Side-chain swaps in a nanobody against a ketosteroid isomerase-like protein

The target, a ketosteroid isomerase-like protein from Nonomuraea fuscirosea: MSDDEVRHLFQTVDTFDPDAFAKLLAEDVTMVFGNAEPMVGREAVADGLRAFYATIGGLRHRIVRHWRVGADSIAETEVTYRRLDGKDVSAAAVTIWRTRDDGLISDYRIFIDLAPLYATT

The starting nanobody: QVQLVESGGGSVQPGGSLRLSCVVSGYTFKILAMGWFRQVPGKGLEWVSGIPSFPGYTYYADSVKGRFTISQDNAKNTVYLQMNSLKPEDTAMYYCAAAVYFRPTRGGYDYWGKGTQVTVSS

Co-folded model of the target and the binder:
């Protein structure tokens, strides 16, 4: 896994386009976002991202560092979300994804504390 | 087409509570998110709270965190806004809104109710 491939993944995510991101995924992909119920299938992922993105104004990742272990890639990032009230909130995140031999992603897991975005008190 | 009808507004003294309801009906397209907005006379539309169908967590503007709670009852096709510890600055017309079509620019909410008035005054 090159720095360019990791950068391309997050550049695709940062386009705020669920369909563009879904093209990177295997048809039977599993995606986990924090503690939410897993999404299974490319279309389910695109639908879930459309729903989440409807409640925010955008996002941007800063890659802190990354590793590769076999077919798994791991990236530590800082993600900044634009809230609909116009405020930006940032969270630390770790994304782990598995790439098949054909280059498509079959598993995509985001470990994140969403408190800055969803804080309830 | 999705139709949204708000109810539950009214007048209350500071510190009081109200529960707004929004009944959702119409076309059966998947709803991406439900939200509450408000408009104070002389000001623009302000987002208050939202709940996306995924990841299913609730969102709140800073001005209402800890006082307002959004919830859904899918069996009744109804979204609620429980408003506690109301303040005079919460006086506004409250609108329920639904996001159905994703748009990367300017707000994702496509359908709006006609609103219900909340007035907080002594």
């Amino acid at each position: 896994m090159s720095d360019d491939e990791v950068r391309h993944l997050f550049q695709t995510v940062d386009t705020f386009d669920p369909d563009a991101f879904a093209k990177l995924l295997a048809e039977d992909v599993t995606m986990v976002f924090g503690n939410a119920e897993p999404m299974v299938g490319r279309e389910a992922v695109a639908d879930g991202l459309r729903a989440f993105y409807a409640t925010i104004g955008g996002l941007r990742h800063r890659i802190v560092r990354h590793w590769r272990v076999g077919a798994d890639s791991i990236a530590e990032t800082e993600v900044t979300y634009r809230r609909l009230d116009g405020k930006d909130v940032s969270a630390a995140a770790v994304t782990i994804w598995r790439t098949r031999d054909d280059g498509l992603i079959s598993d995509y897991r985001i470990f994140i504390d969403l408190a800055p975005l969803y804080a309830t008190t | 087409q999705v139709q949204l009808v708000e109810s539950g507004g009214g007048s209350v003294q500071p510190g009081g509570s109200l529960r707004l309801s929004c009944v959702v009906s119409g076309y059966t397209f998947k709803i991406l998110a439900m939200g509450w907005f408000r408009q104070v006379p002389g000001k623009g539309l302000e987002w208050v709270s939202g709940i996306p169908s995924f990841p299913g967590y609730t969102y709140y503007a800073d001005s209402v965190k800890g006082r307002f709670t959004i919830s859904q009852d899918n069996a009744k096709n109804t979204v609620y806004l429980q408003m506690n510890s109301l303040k005079p600055e919460d006086t506004a017309m409250y609108y329920c809104a639904a996001a159905v079509y994703f748009r990367p620019t300017r707000g994702g909410y496509d359908y709006w109710g006609k609103g219900t008035q909340v007035t907080v005054s002594s």

The binder's CDR2 lies against a largely hydrophobic target patch including Phe33, Phe52, Leu114 and Tyr118. CDR1 and CDR3 meet the helix bearing target Arg50, while the framework reaches target Arg83 through Lys87. Numbering is sequential along each chain, not by an antibody scheme.

All structures and outcomes here are computed; none is measured. Each mutant swaps binder residues in the incumbent, the best design so far, and is compared with it.

1. What do leucine 32 to valine, arginine 106 to lysine and tyrosine 109 to glutamate do to predicted affinity? They lower it sharply. Binder Leu32 rests on target Arg50, Ala51 and Ala54, while the other positions make little contact. Shorter valine may fit less well, but the mutant cannot be placed reliably and no swap is isolated.

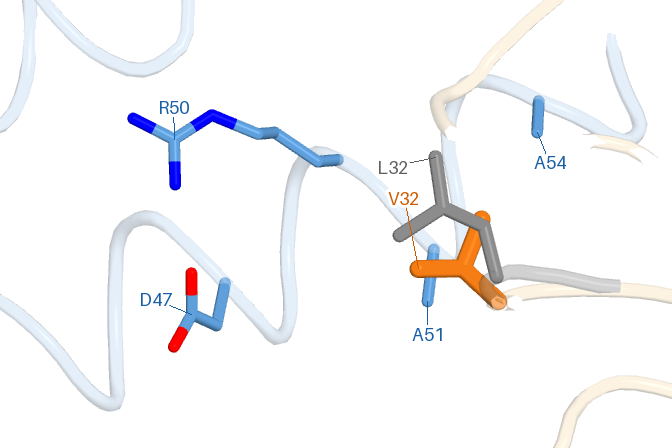
Leucine 32 to valine, overlaid on the earlier pose near target Arg50 and Ala54, with the old side chain gray, the new orange and target residues blue. The close-ups each come from a single predicted structure, whose polar contacts are dashed; only those that persist from model to model count as bonds in the text.

2. Does leucine 32 to aspartate raise, lower or preserve predicted binding? It raises it, making this the incumbent. Aspartate gives up target Ala54 but forms a salt bridge with target Arg50, a plausible source of the gain. Binder Tyr101 also settles against that arginine.

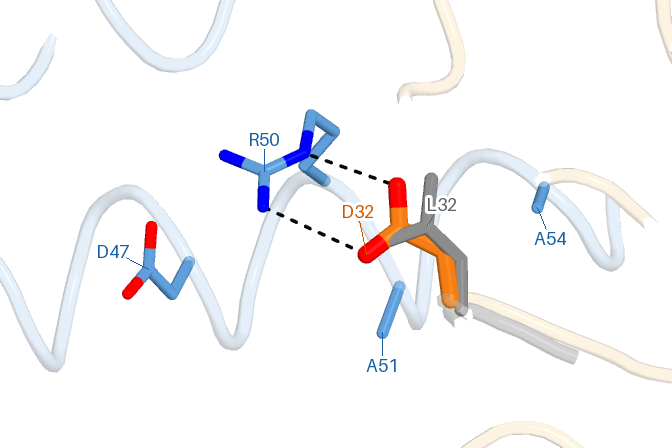
Leucine 32 to aspartate, with target Asp47, Arg50, Ala51 and Ala54.

3. Would phenylalanine 102 to tyrosine be a step backward? Yes, predicted binding worsens greatly. Phenylalanine lies against target Phe16, Tyr53 and Ala54, whereas tyrosine finds no lasting contact, and binder Asp32 loses its salt bridge. The added hydroxyl may be hard to accommodate in this version of the loop.

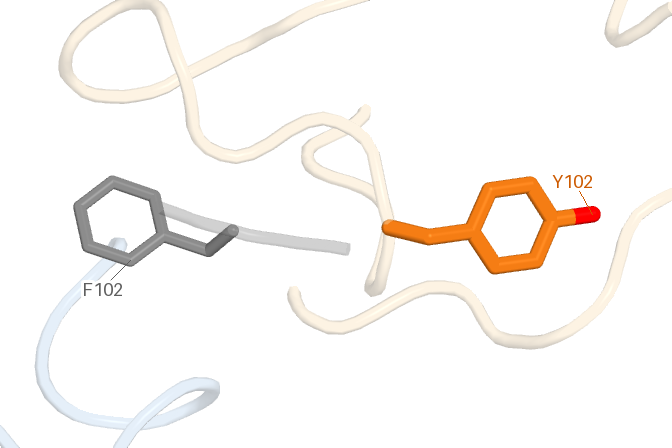
Phenylalanine 102 to tyrosine, with the old binder overlaid on the new pose and no target residue near enough to draw.

4. Are tyrosine 101 to phenylalanine, phenylalanine 102 to tyrosine and glycine 107 to proline together enhancing, neutral or detrimental? Strongly detrimental to modelled affinity. The swaps remove a hydroxyl from the ring touching target Arg50, add one next door and stiffen CDR3. No dependable pose emerges to explain the loss.

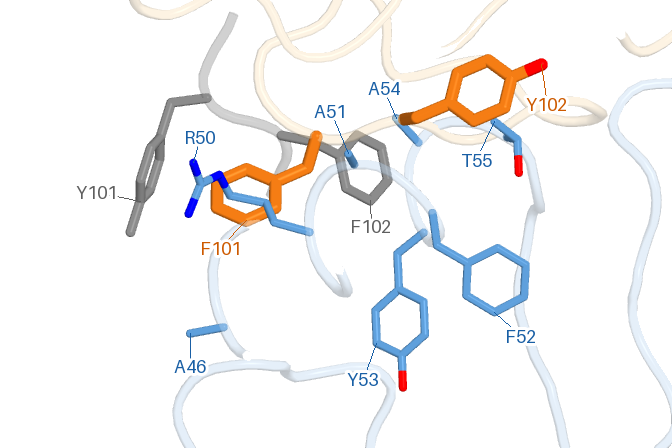
Tyrosine 101 to phenylalanine and phenylalanine 102 to tyrosine, overlaid on the earlier pose near target Arg50 and Tyr53.

5. Do phenylalanine 102 to tyrosine, glycine 107 to proline and tyrosine 109 to phenylalanine rate as positive, negative or null? Positive for predicted affinity, and all are carried forward. Binder Tyr102 now hydrogen-bonds to the backbone of target Phe16 and nestles against Pro18, Arg50 and Tyr53, though binder Asp32 loses its salt bridge. Binder Pro107 and Phe109 make little contact but may shape the loop. Proline alone cannot explain the rescue, since mutant 4 also has it.

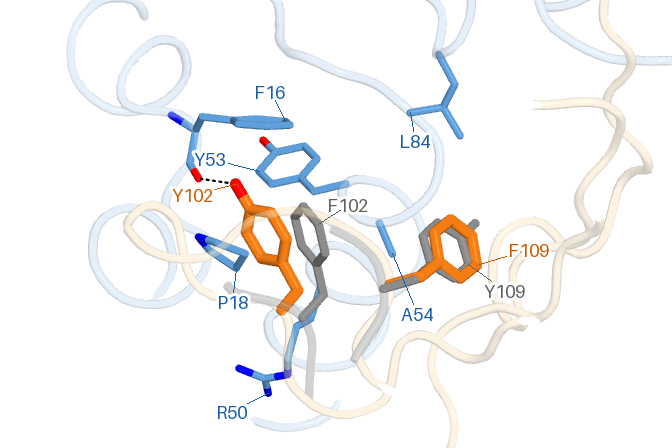
Phenylalanine 102 to tyrosine and tyrosine 109 to phenylalanine, with target Phe16, Pro18, Tyr53 and Leu84.

6. If the binder carried proline 55 to phenylalanine and tyrosine 102 to leucine, would binding strengthen? No, it is predicted to weaken greatly, with no convincing pose. Binder Pro55 fits against target Phe52 and Tyr118, where a large ring may crowd. Leucine also cannot make the tyrosine's hydrogen bond, so either swap could matter.

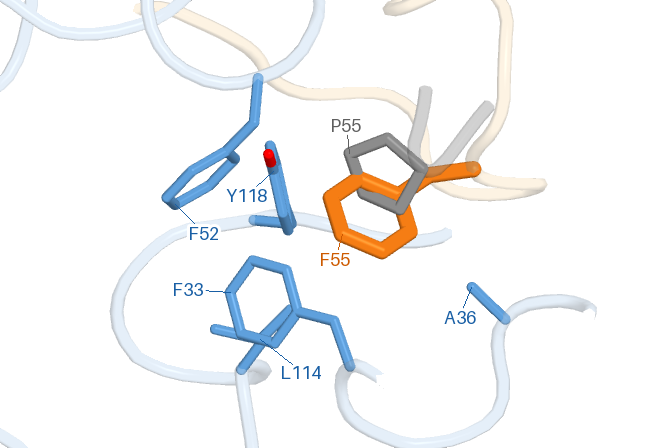
Proline 55 to phenylalanine, with target Phe33, Phe52 and Tyr118.

7. What does phenylalanine 54 to serine do to computed affinity? It lowers it sharply. Binder Phe54 sits among target Phe33, Ala36, Met39 and Gly48, and its backbone hydrogen-bonds to that of target Phe52. The mutant has no reliable pose, probably because small, polar serine leaves this hydrophobic pocket unfilled.

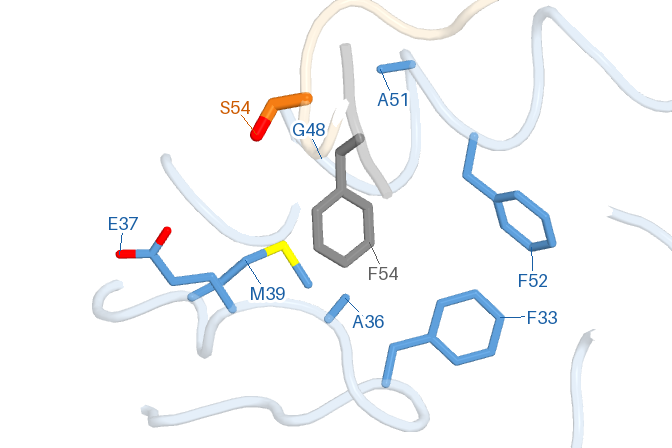
Phenylalanine 54 to serine, overlaid on the earlier pose near target Phe33, Met39 and Phe52.

8. Do proline 52 to lysine, tyrosine 57 to phenylalanine and tyrosine 102 to phenylalanine raise, lower or preserve binding? They lower predicted binding greatly, leaving the pose uncertain. A long, charged chain replaces a compact ring against target Thr55 and Tyr118, and hydroxyls disappear near target Thr120 and Phe16. Their effects cannot be separated.

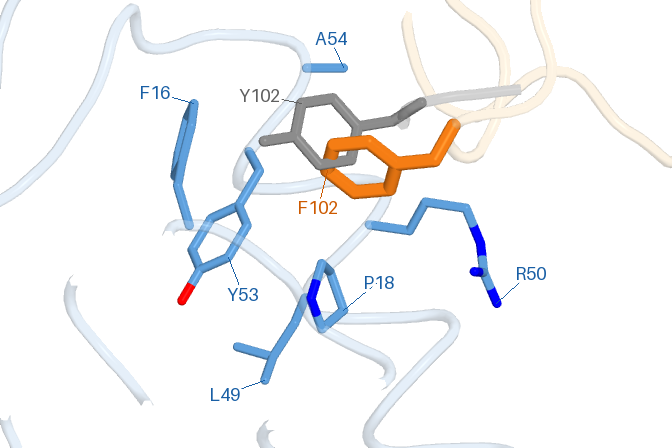
Tyrosine 102 to phenylalanine, overlaid on the earlier pose near target Phe16, Pro18 and Tyr53.

9. Would proline 52 to alanine with proline 104 to alanine be a step backward? Yes, a large one in the prediction, with no trustworthy pose. Binder Pro52 touches target Thr55 and Tyr118, and binder Pro104 touches target Asp17. Alanine offers less surface and may loosen either loop.

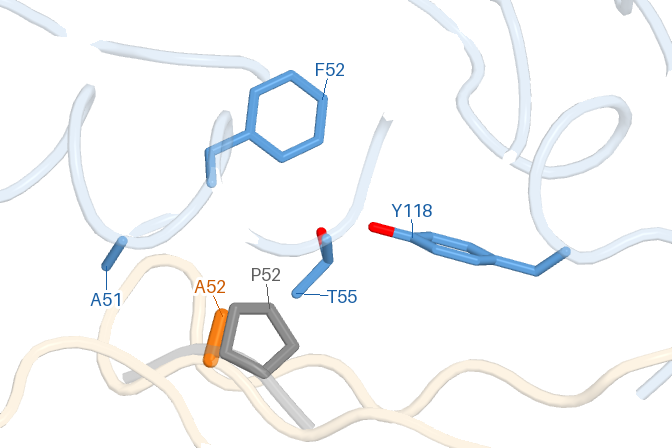
Proline 52 to alanine, with target Ala51, Phe52, Thr55 and Tyr118.

10. Are aspartate 32 to valine, proline 52 to alanine and tyrosine 102 to aspartate enhancing, neutral or detrimental? Strongly detrimental to predicted affinity. Valine keeps target Arg50 and Ala51, but alanine trades target Thr55 and Tyr118 for Ala51, and Asp102 disengages. Binder Thr58 and Tyr59 lose hydrogen bonds to the target backbone, suggesting that CDR2 shifts.

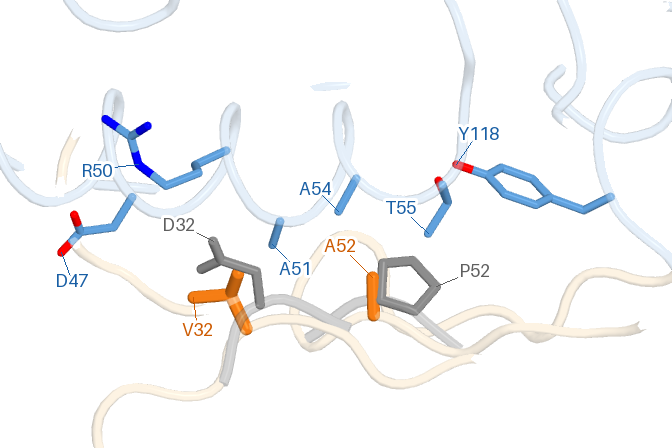
Aspartate 32 to valine and proline 52 to alanine, with target Arg50, Ala51, Thr55 and Tyr118.

11. Does tyrosine 57 to arginine rate as positive, negative or null? Strongly negative for computed affinity. The tyrosine covers target Leu114, Tyr118 and Thr120. The mutant cannot be placed with confidence; a flexible, charged chain probably suits this mostly nonpolar surface poorly.

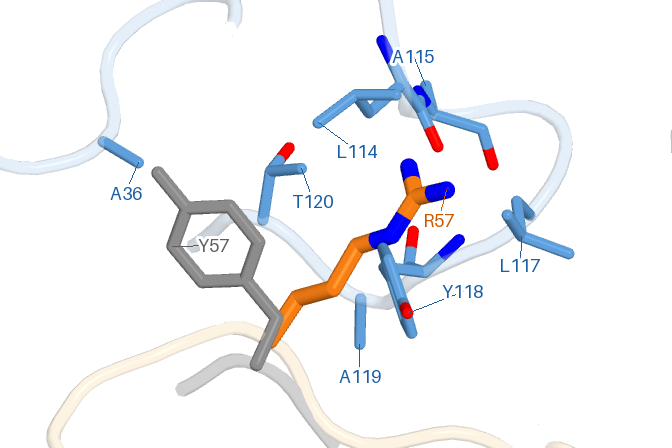
Tyrosine 57 to arginine, overlaid on the earlier pose near target Leu114, Tyr118 and Thr120.

12. If the binder carried proline 55 to methionine and tyrosine 57 to phenylalanine, would binding strengthen? No, modelled binding weakens greatly. Methionine reaches target Phe33 but leaves Tyr118, and phenylalanine loses target Thr120. Binder Phe54 parts from target Phe33 and Ala36, so methionine may be crowding it out.

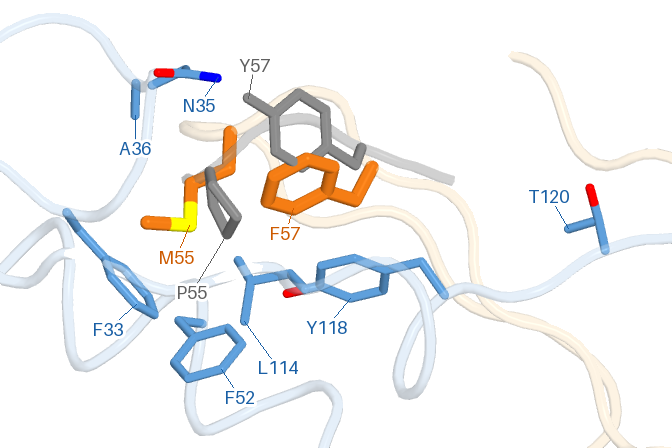
Proline 55 to methionine and tyrosine 57 to phenylalanine, with target Phe33, Ala36, Leu114 and Tyr118.

13. What does tyrosine 102 to methionine do to predicted affinity? It leaves it about unchanged, and the incumbent stays. Methionine keeps neither the hydrogen bond to target Phe16 nor the surrounding packing. Binder Pro107 gains contact with target Tyr53, perhaps compensating, so tyrosine appears dispensable here.

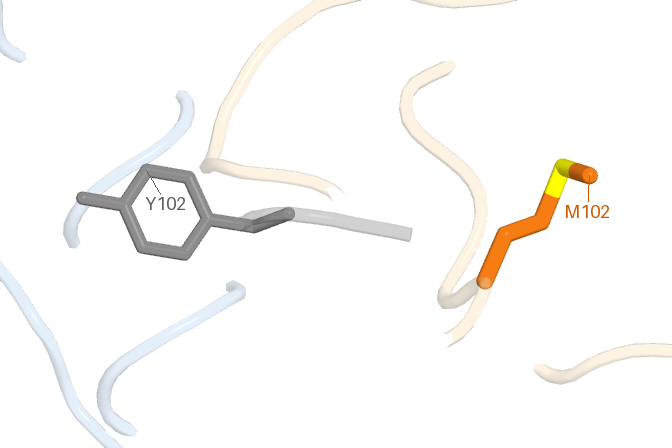
Tyrosine 102 to methionine, with the old binder overlaid on the new pose and no target residue near enough to draw.

14. Do aspartate 32 to leucine and glycine 108 to threonine raise, lower or preserve predicted binding? They raise it, giving a new incumbent. Leucine adds target Ala54 to the contacts with Arg50 and Ala51, and the aspartate's salt bridge is already gone. Binder Thr108 makes no lasting contact but may restrain CDR3, so neither swap earns sole credit.

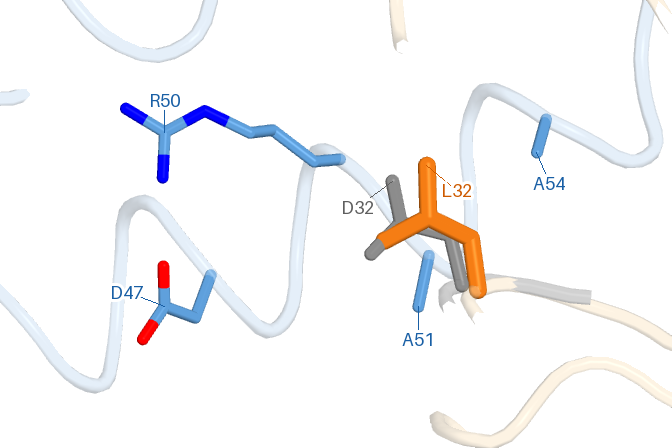
Aspartate 32 to leucine, with target Asp47, Arg50, Ala51 and Ala54.

15. Would threonine 105 to valine, proline 107 to arginine and phenylalanine 109 to tyrosine be a step backward? Yes, predicted binding worsens greatly. Arginine extends beyond target Ala54 to Phe16 and Leu84 and hydrogen-bonds to the Tyr53 backbone, while binder Val105 and Tyr109 stay clear. However, binder Pro52 and Pro55 both lose target Tyr118, which may outweigh those gains.

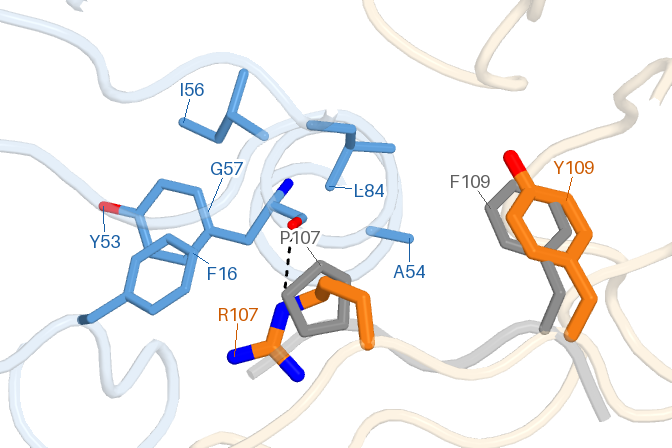
Proline 107 to arginine and phenylalanine 109 to tyrosine, with target Phe16, Tyr53, Ala54 and Leu84.

16. Are alanine 33 to arginine, proline 107 to threonine and phenylalanine 109 to valine enhancing, neutral or detrimental? Strongly detrimental to computed affinity, with no reliable pose. All these positions lie near target Ala54. Arginine may not fit where alanine just grazes the helix, and the other swaps may unsettle CDR3.

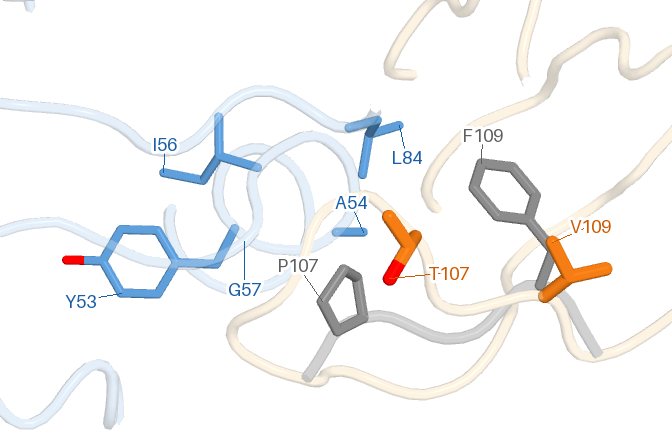
Proline 107 to threonine and phenylalanine 109 to valine, overlaid on the earlier pose near target Tyr53, Ala54 and Leu84.

The best design is mutant 14, with a confidently modelled interface and far better predicted binding than the start. Position 32 is leucine again, leaving Tyr102, Pro107, Thr108 and Phe109 as the binder's net changes.

Its sequence: QVQLVESGGGSVQPGGSLRLSCVVSGYTFKILAMGWFRQVPGKGLEWVSGIPSFPGYTYYADSVKGRFTISQDNAKNTVYLQMNSLKPEDTAMYYCAAAVYYRPTRPTFDYWGKGTQVTVSS

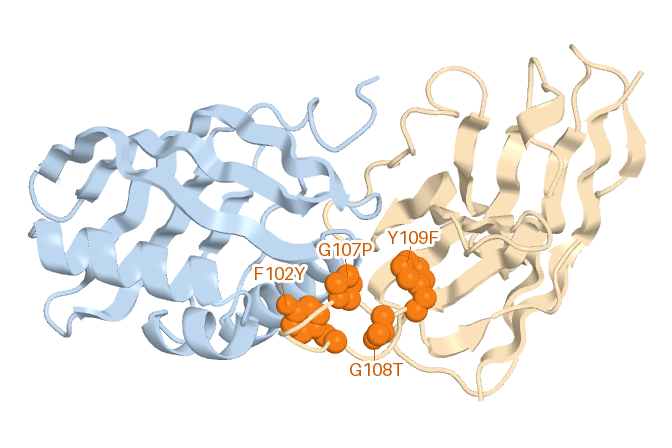
The final complex, target pale blue and binder pale orange, with side chains that differ from the start as orange spheres.

For this target, the predictions favor an intact CDR2. Binder Phe54 fills the pocket by target Phe33 and Met39, aromatic Tyr57 covers target Leu114 and Tyr118, and compact prolines at binder positions 52 and 55 flank the phenylalanine. Binder Tyr59 hydrogen-bonds to the target backbone, while Lys30 and Asp62 form salt bridges with target Asp47 and with Arg83 and Lys87, respectively, though these positions are untested.

Along the target helix, the preferences depend on context. Binder position 32 takes aspartate when it can pair with target Arg50, or leucine reaching Ala54. Binder Tyr102 is favored alongside Pro107 and Phe109, although methionine does about as well. The predictions argue against a small polar residue at binder position 54, arginine at 57, combinations that replace the CDR2 prolines, and new CDR3 contacts that come at the expense of packing on target Tyr118.